# Varying a minibinder against a Xanthomonadales RraB domain protein

The binder covered a surface made of a strand edge, the helix beside it and an acidic loop. This surface belonged to a regulator of ribonuclease activity B (RraB) domain-containing protein from Xanthomonadales. Nothing was measured: all structures and outcomes here were computed predictions.

Target sequence: MDENGEVLWRLAAHGDDLSIARDIDFSLDFDNEQAALECGVFLFRNEFKVQLQPPLEDEPGSPWSVQVIAYMVPNHAEITHLEGYLKQVAGHFGGDCTGWGCLQQTGGVPAA

Starting binder, 94 residues: PPQWMLDMARGLRRNLGYSDELIAEILDAVLKYLRIEVANGGDGTPLRVRIGDREFTIRIVIDEDVVIIQVRDHNTRRAYIKLASLEDVRRALQ

Here is the predicted structure of the unmutated complex.
């Protein structure tokens, strides 16, 4: 089981209903503004929702973060495919796709 | 409100942790400055704005069909950037 499979398994083990679509946020990290903005604009023109967070001044080594938001059911194949595409795009602009996350979805039935 | 504004509100909440009231005031200021900057070509000239006891800088850069909206909080030294289509922004300003 790979890293993405472990994250999905842990979500389900903690009560997540993986059948519920949600925003999946992918992080692409860059060491400079120009690369981040060029990558972000490219992805936006290719129909992605894009936002950015400039370096956090109170955190040493904080990168320019390009955040791609994809609304989807979090299945392993689709997340891994999109992650692979985003790694290729980030690499073209001199950065890397460093991870993804999402908000937990319980389906309204809390665990006892 | 248009979808790009809802998305920006979510981003401000998630990335900067703001209340809905503060987010609404920030977005109102962004809309007002967008009216000016869309008319003037959007070159990234900073606008400083005070909301309550916080100070923000809003910058708007227009790159052909893409609007780049930056909000910087001078109290926390954090910032957020949203990309939106110029066409959708123009519709929201009508």

The binder's fourth strand paired with the target's strand through backbone hydrogen bonds to V50 and L52. Along it, binder I81 lay against target L52, P54 and W64, while binder L83 reached target G40, V41 and F44. Salt bridges flanked this pairing, with binder acids meeting target R45 and K49, and binder arginines meeting target E57 and D58. Each variant was made from the running best, initially the starting binder.

## The pairing strand

The first variant, Y to R at position 80, had a far lower predicted affinity than the running best. The tyrosine had rested against target Q51 and hydrogen-bonded to it, whereas the arginine turned to target Q53. Binder N15 also switched from target Q67 to Q51. The flexible arginine apparently failed to replace the ring's hold on Q51 in this setting.

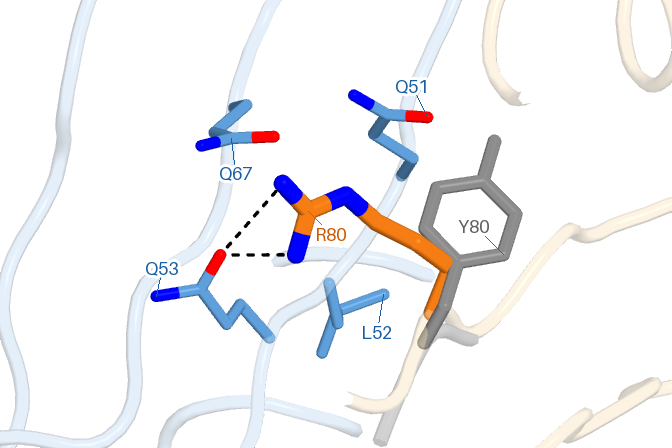
Y to R at position 80 near target Q51, Q53 and Q67, with the old side chain gray, the new one orange and target residues blue. Here and below, any dashes link polar atoms that lie close in one sampled model; the description keeps to bonds found in a majority of the models.

Introducing L to R at position 83 sharply lowered the predicted affinity. The leucine had nestled among target G40, V41, F44 and V50, and with arginine the binder could not be placed reliably. Burying a charge in such a nonpolar patch was probably too costly.

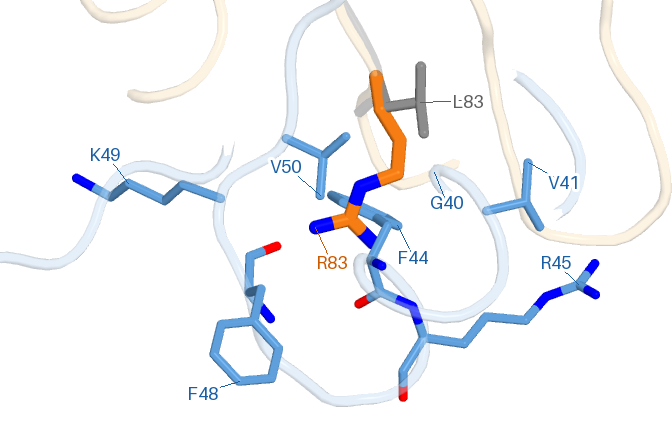
L to R at position 83, laid onto the earlier design's pose, near target G40, V41, F44 and V50.

The change of S to N at position 85 seemed to hurt in the model. Both side chains lay against target F44, and binder L83 even gained contact with target L52, so the contacts did not explain the decline.

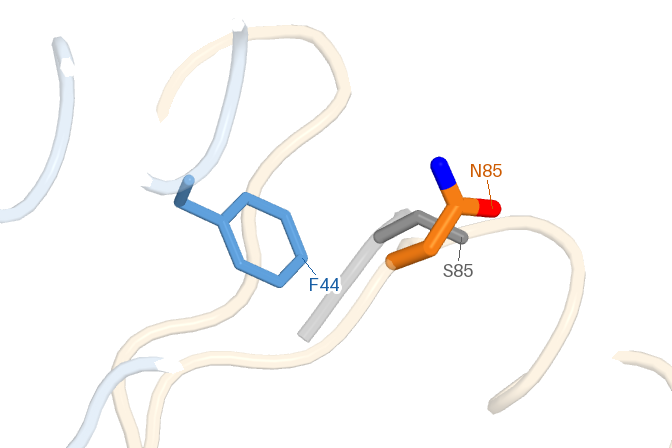
S to N at position 85 beside target F44.

Versus the running best, the variant with K to M at position 82 and A to W at position 84 was predicted to bind more weakly. Methionine gave up the lysine's faint contact with target V50, and tryptophan only grazed target F44, as alanine had. The added bulk bought no packing, though neither substitution could be blamed individually.

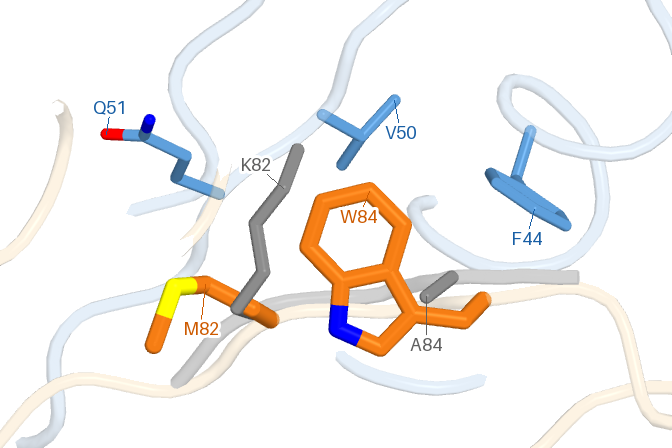
K to M at position 82 and A to W at position 84, near target F44, V50 and Q51.

## The first helix and the strand beside it

The variant with D to Y at position 7 showed a large loss in computed affinity. In the binder's first helix, the aspartate had leaned on target K49 and formed a salt bridge with it. Tyrosine left the binding arrangement uncertain, perhaps because a bulky ring suited that charged spot poorly.

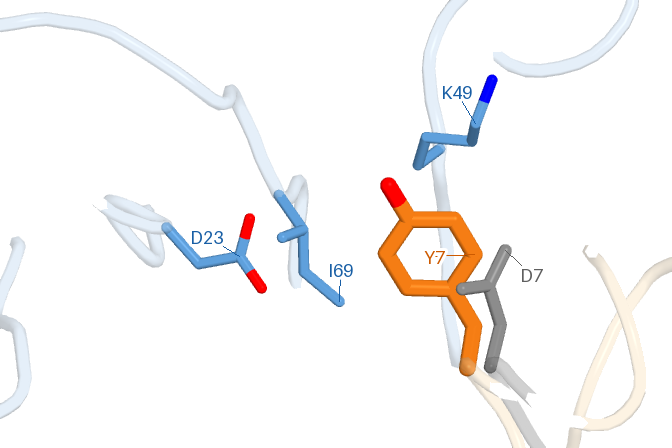
D to Y at position 7 near target D23, K49 and I69.

With N to M at position 15 and L to E at position 83, the modelled affinity was far lower. The asparagine had hydrogen-bonded to target Q67 and the leucine had filled the nonpolar patch, but the variant found no dependable placement. A charge at 83 was again the natural suspect, although the methionine may have contributed.

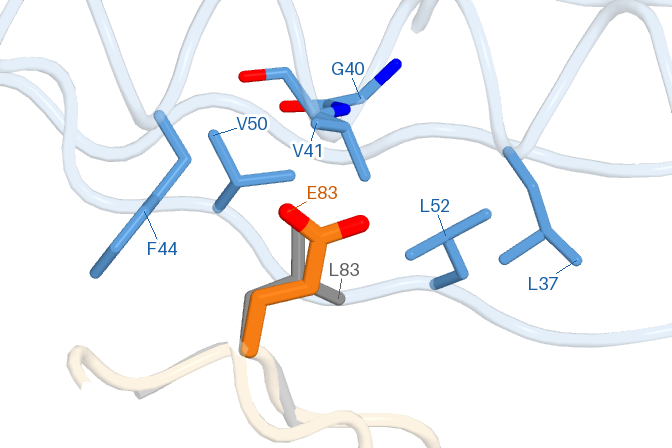
L to E at position 83, laid onto the earlier design's pose, near target V41, F44, V50 and L52.

Introducing K to I at position 82 left the predicted affinity about the same. Lysine had only brushed target V50, and isoleucine made no lasting contact. The hydrogen bonds from binder N15 to target Q67 and from the binder L83 backbone to target V50 disappeared, suggesting that neither was essential.

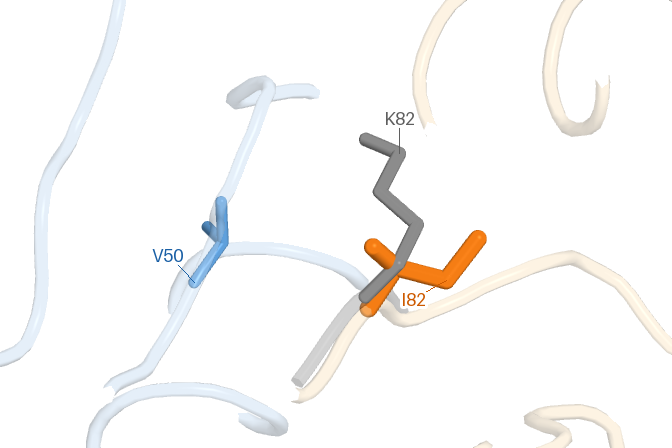
K to I at position 82 near target V50.

The change of R to E at position 10 seemed to help in the prediction, and this variant became the running best. Neither side chain touched the target consistently, and binder R78 lost its salt bridge to target D58, so the contacts did not explain the gain. A more favorable charge on the helix was one possibility.

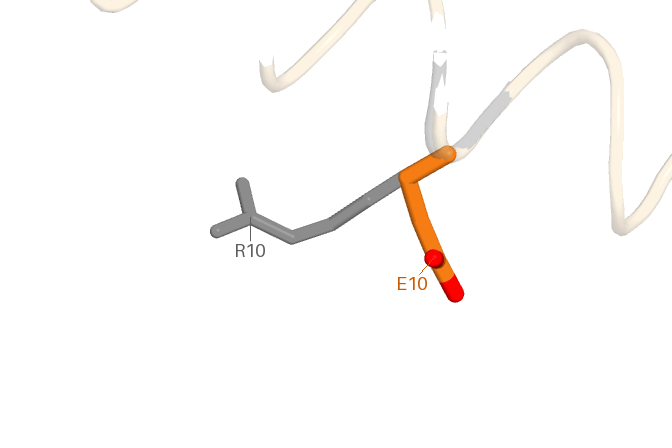
R to E at position 10, with no target residue close enough to be drawn.

## Around the target's helix and strand edge

Versus the new running best, the variant with R to K at position 78 and S to W at position 85 was predicted to be the weaker binder. Lysine lost the arginine's contact with target L56, while tryptophan kept target F44 and also reached R45. Position 85 may have preferred a small residue, as the earlier asparagine hinted, but the two substitutions were not separated.

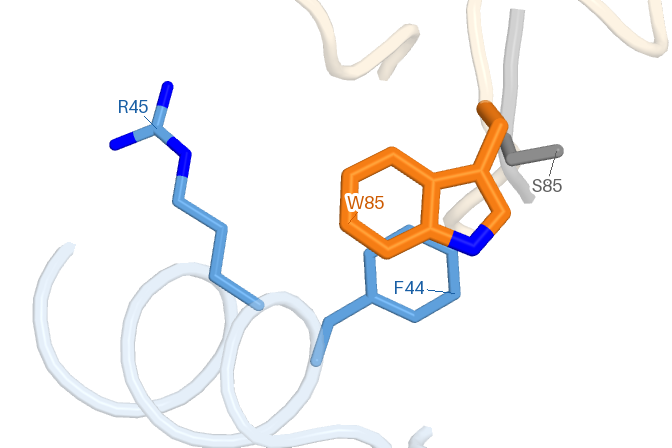
S to W at position 85 beside target F44 and R45.

Y to R at position 80, now tried with E10 in place, gave a large loss in predicted affinity. The arginine again abandoned target Q51 for a hydrogen bond to Q53. Binder R14 gained a salt bridge to target D23, which evidently did not compensate.

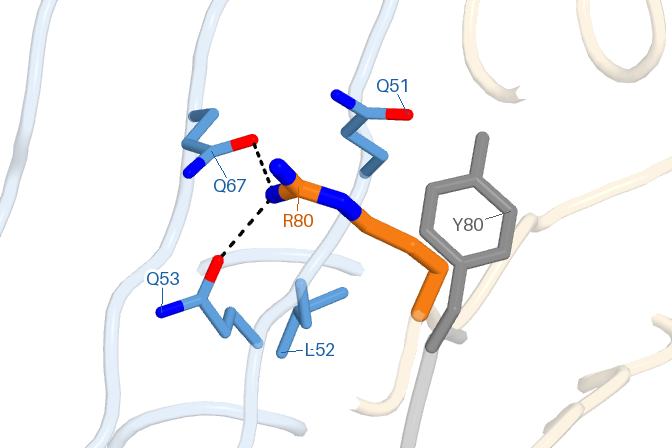
Y to R at position 80 near target Q51, L52, Q53 and Q67.

The computed affinity of the variant with D to W at position 63 was far lower. At the end of the binder's second strand, the aspartate had held target R45 through a salt bridge and a backbone hydrogen bond. Tryptophan lay against target V41 instead, and binder V66 lost contact with R45. The large ring plausibly disturbed the fit against the target's helix.

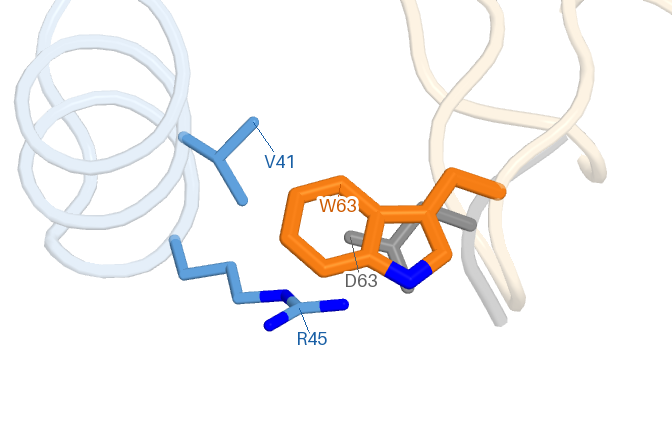
D to W at position 63 near target V41 and R45.

Introducing Y to R at position 80 together with K to F at position 82 raised the predicted affinity, and this variant became the running best. This time the arginine stayed against target Q51 and hydrogen-bonded to both Q51 and Q67. Phenylalanine also settled against Q51, where lysine had merely skimmed target K49 and V50. Binder D7 gained a backbone hydrogen bond to Q51, and binder R78 regained target D58.

Since R80 alone had fared badly on the same background, its effect depended on position 82. The ring may have steadied the arginine, or removing the lysine may have relieved repulsion between neighboring positive charges. F82 was never tried alone.

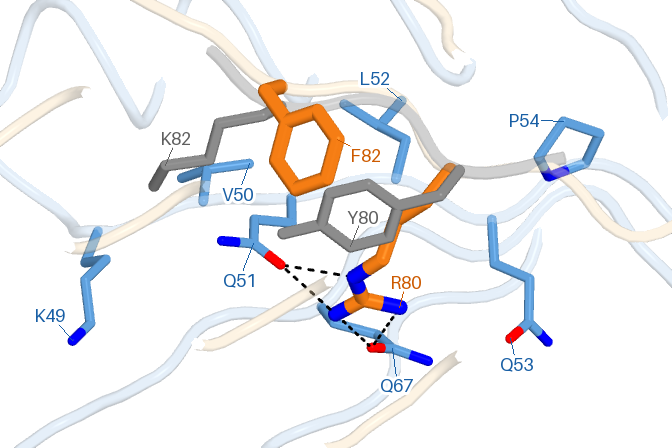
Y to R at position 80 and K to F at position 82, near target K49, V50, Q51 and Q67.

Combining R to Q at position 78 with L to F at position 83 seemed to make little difference in the model. Glutamine lost the arginine's contacts with target L56 and D58. Phenylalanine kept the leucine's contacts with target F44, V50 and L52 and added G40, V41 and Q51. The patch thus appeared to accept a larger nonpolar group, although a gain there could have masked a loss at 78.

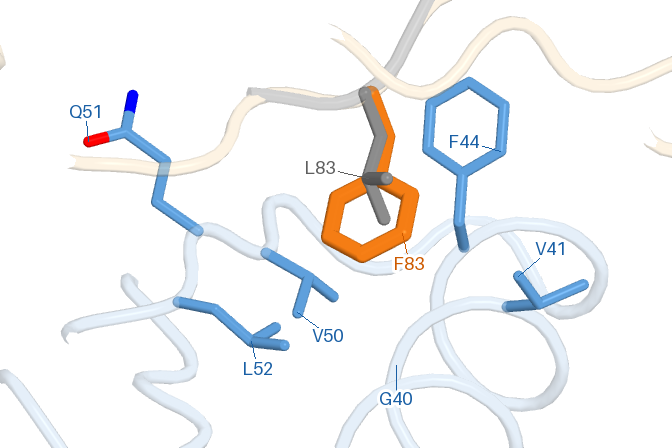
L to F at position 83 among target G40, V41, F44, V50 and L52.

## The charged rim

Versus the running best, the variant with R to F at position 14 was predicted to bind about equally well. The arginine had only fleeting contact with target D23 and L103, and phenylalanine held on to nothing, so this helix position probably contributed little.

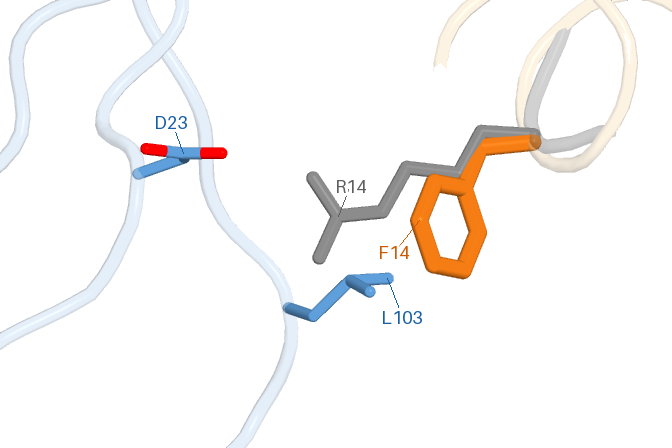
R to F at position 14 near target D23 and L103.

The variant with R to Y at position 72 showed essentially no change in computed affinity. On the binder's third strand, a salt bridge to target E57 became a hydrogen bond to the same residue. A neutral donor apparently served about as well as a charge.

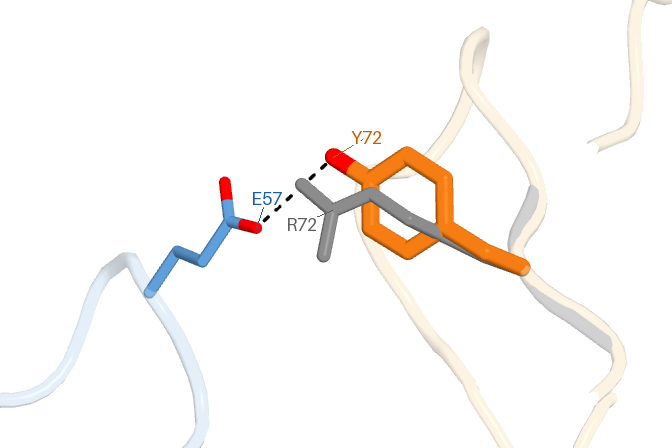
R to Y at position 72 beside target E57.

With D to E at position 7, the modelled affinity stayed about the same. Glutamate lost the salt bridge to target K49 but still lay against it and kept the backbone hydrogen bond to target Q51. The earlier tyrosine had therefore probably cost more through its bulk than through the missing salt bridge.

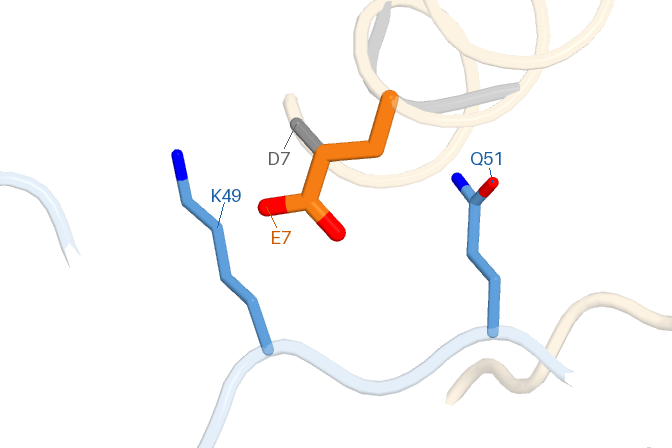
D to E at position 7 near target K49 and Q51.

Introducing D to N at both positions 63 and 65 roughly preserved the predicted affinity. Binder N63 lost the backbone hydrogen bond to target R45 and hardly reached it, while binder N65 hydrogen-bonded to R45 in place of a salt bridge. Binder E64 formed its own salt bridge with R45, possibly compensating.

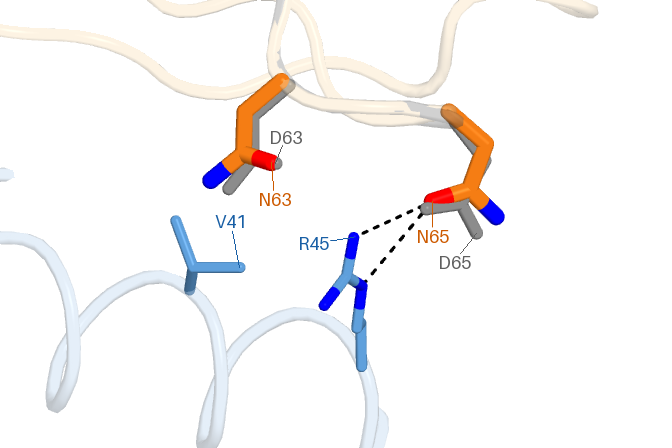
D to N at positions 63 and 65, near target V41 and R45.

The change of D to E at position 63 seemed to do little in the prediction. The backbone hydrogen bond to target R45 again gave way to a marginal contact, and binder E64 again paired with R45. That bond looked dispensable, supporting bulk as the trouble with tryptophan here.

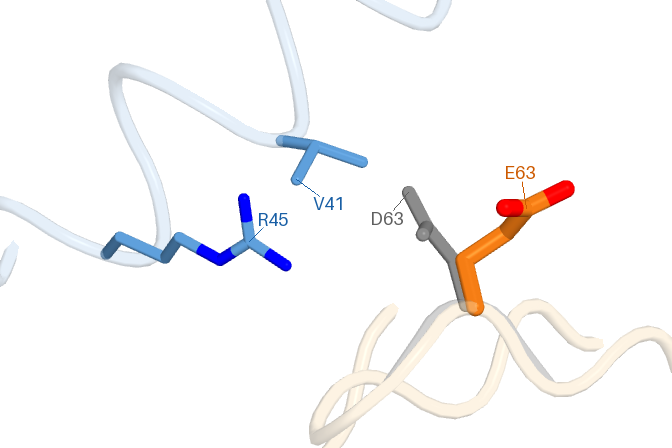
D to E at position 63 near target V41 and R45.

## What the target surface asked of a binder

The best design carried R to E at position 10, Y to R at position 80 and K to F at position 82. It was predicted to bind far better than the starting binder, with a confidently modelled interface.

Final binder: PPQWMLDMAEGLRRNLGYSDELIAEILDAVLKYLRIEVANGGDGTPLRVRIGDREFTIRIVIDEDVVIIQVRDHNTRRARIFLASLEDVRRALQ

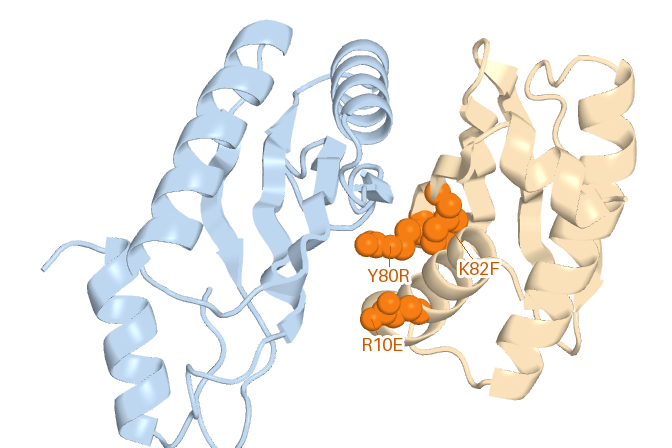
The final complex, with the target pale blue, the binder pale orange and side chains differing from the start as orange spheres.

The predictions favored a binder strand paired with the target's edge. Binder I81, never varied, anchored it at target L52, P54 and W64. Position 83 needed a nonpolar side chain against target F44, V50 and L52, with leucine retained and phenylalanine apparently tolerated. Target Q51 was best served by binder R80 together with F82, and position 85 did best as serine.

At the rim, the predictions favored acids at binder positions 7 and 10 near target K49. In the final model, E10 formed a salt bridge with K49, despite also lying near target D23. Acidic or amide side chains at 63 and 65 suited target R45, and either arginine or tyrosine at 72 suited target E57. Individual salt bridges were often replaceable. The features to avoid were a charge at 83, bulky aromatics at 7 or 63, and arginine at 80 while lysine remained at 82.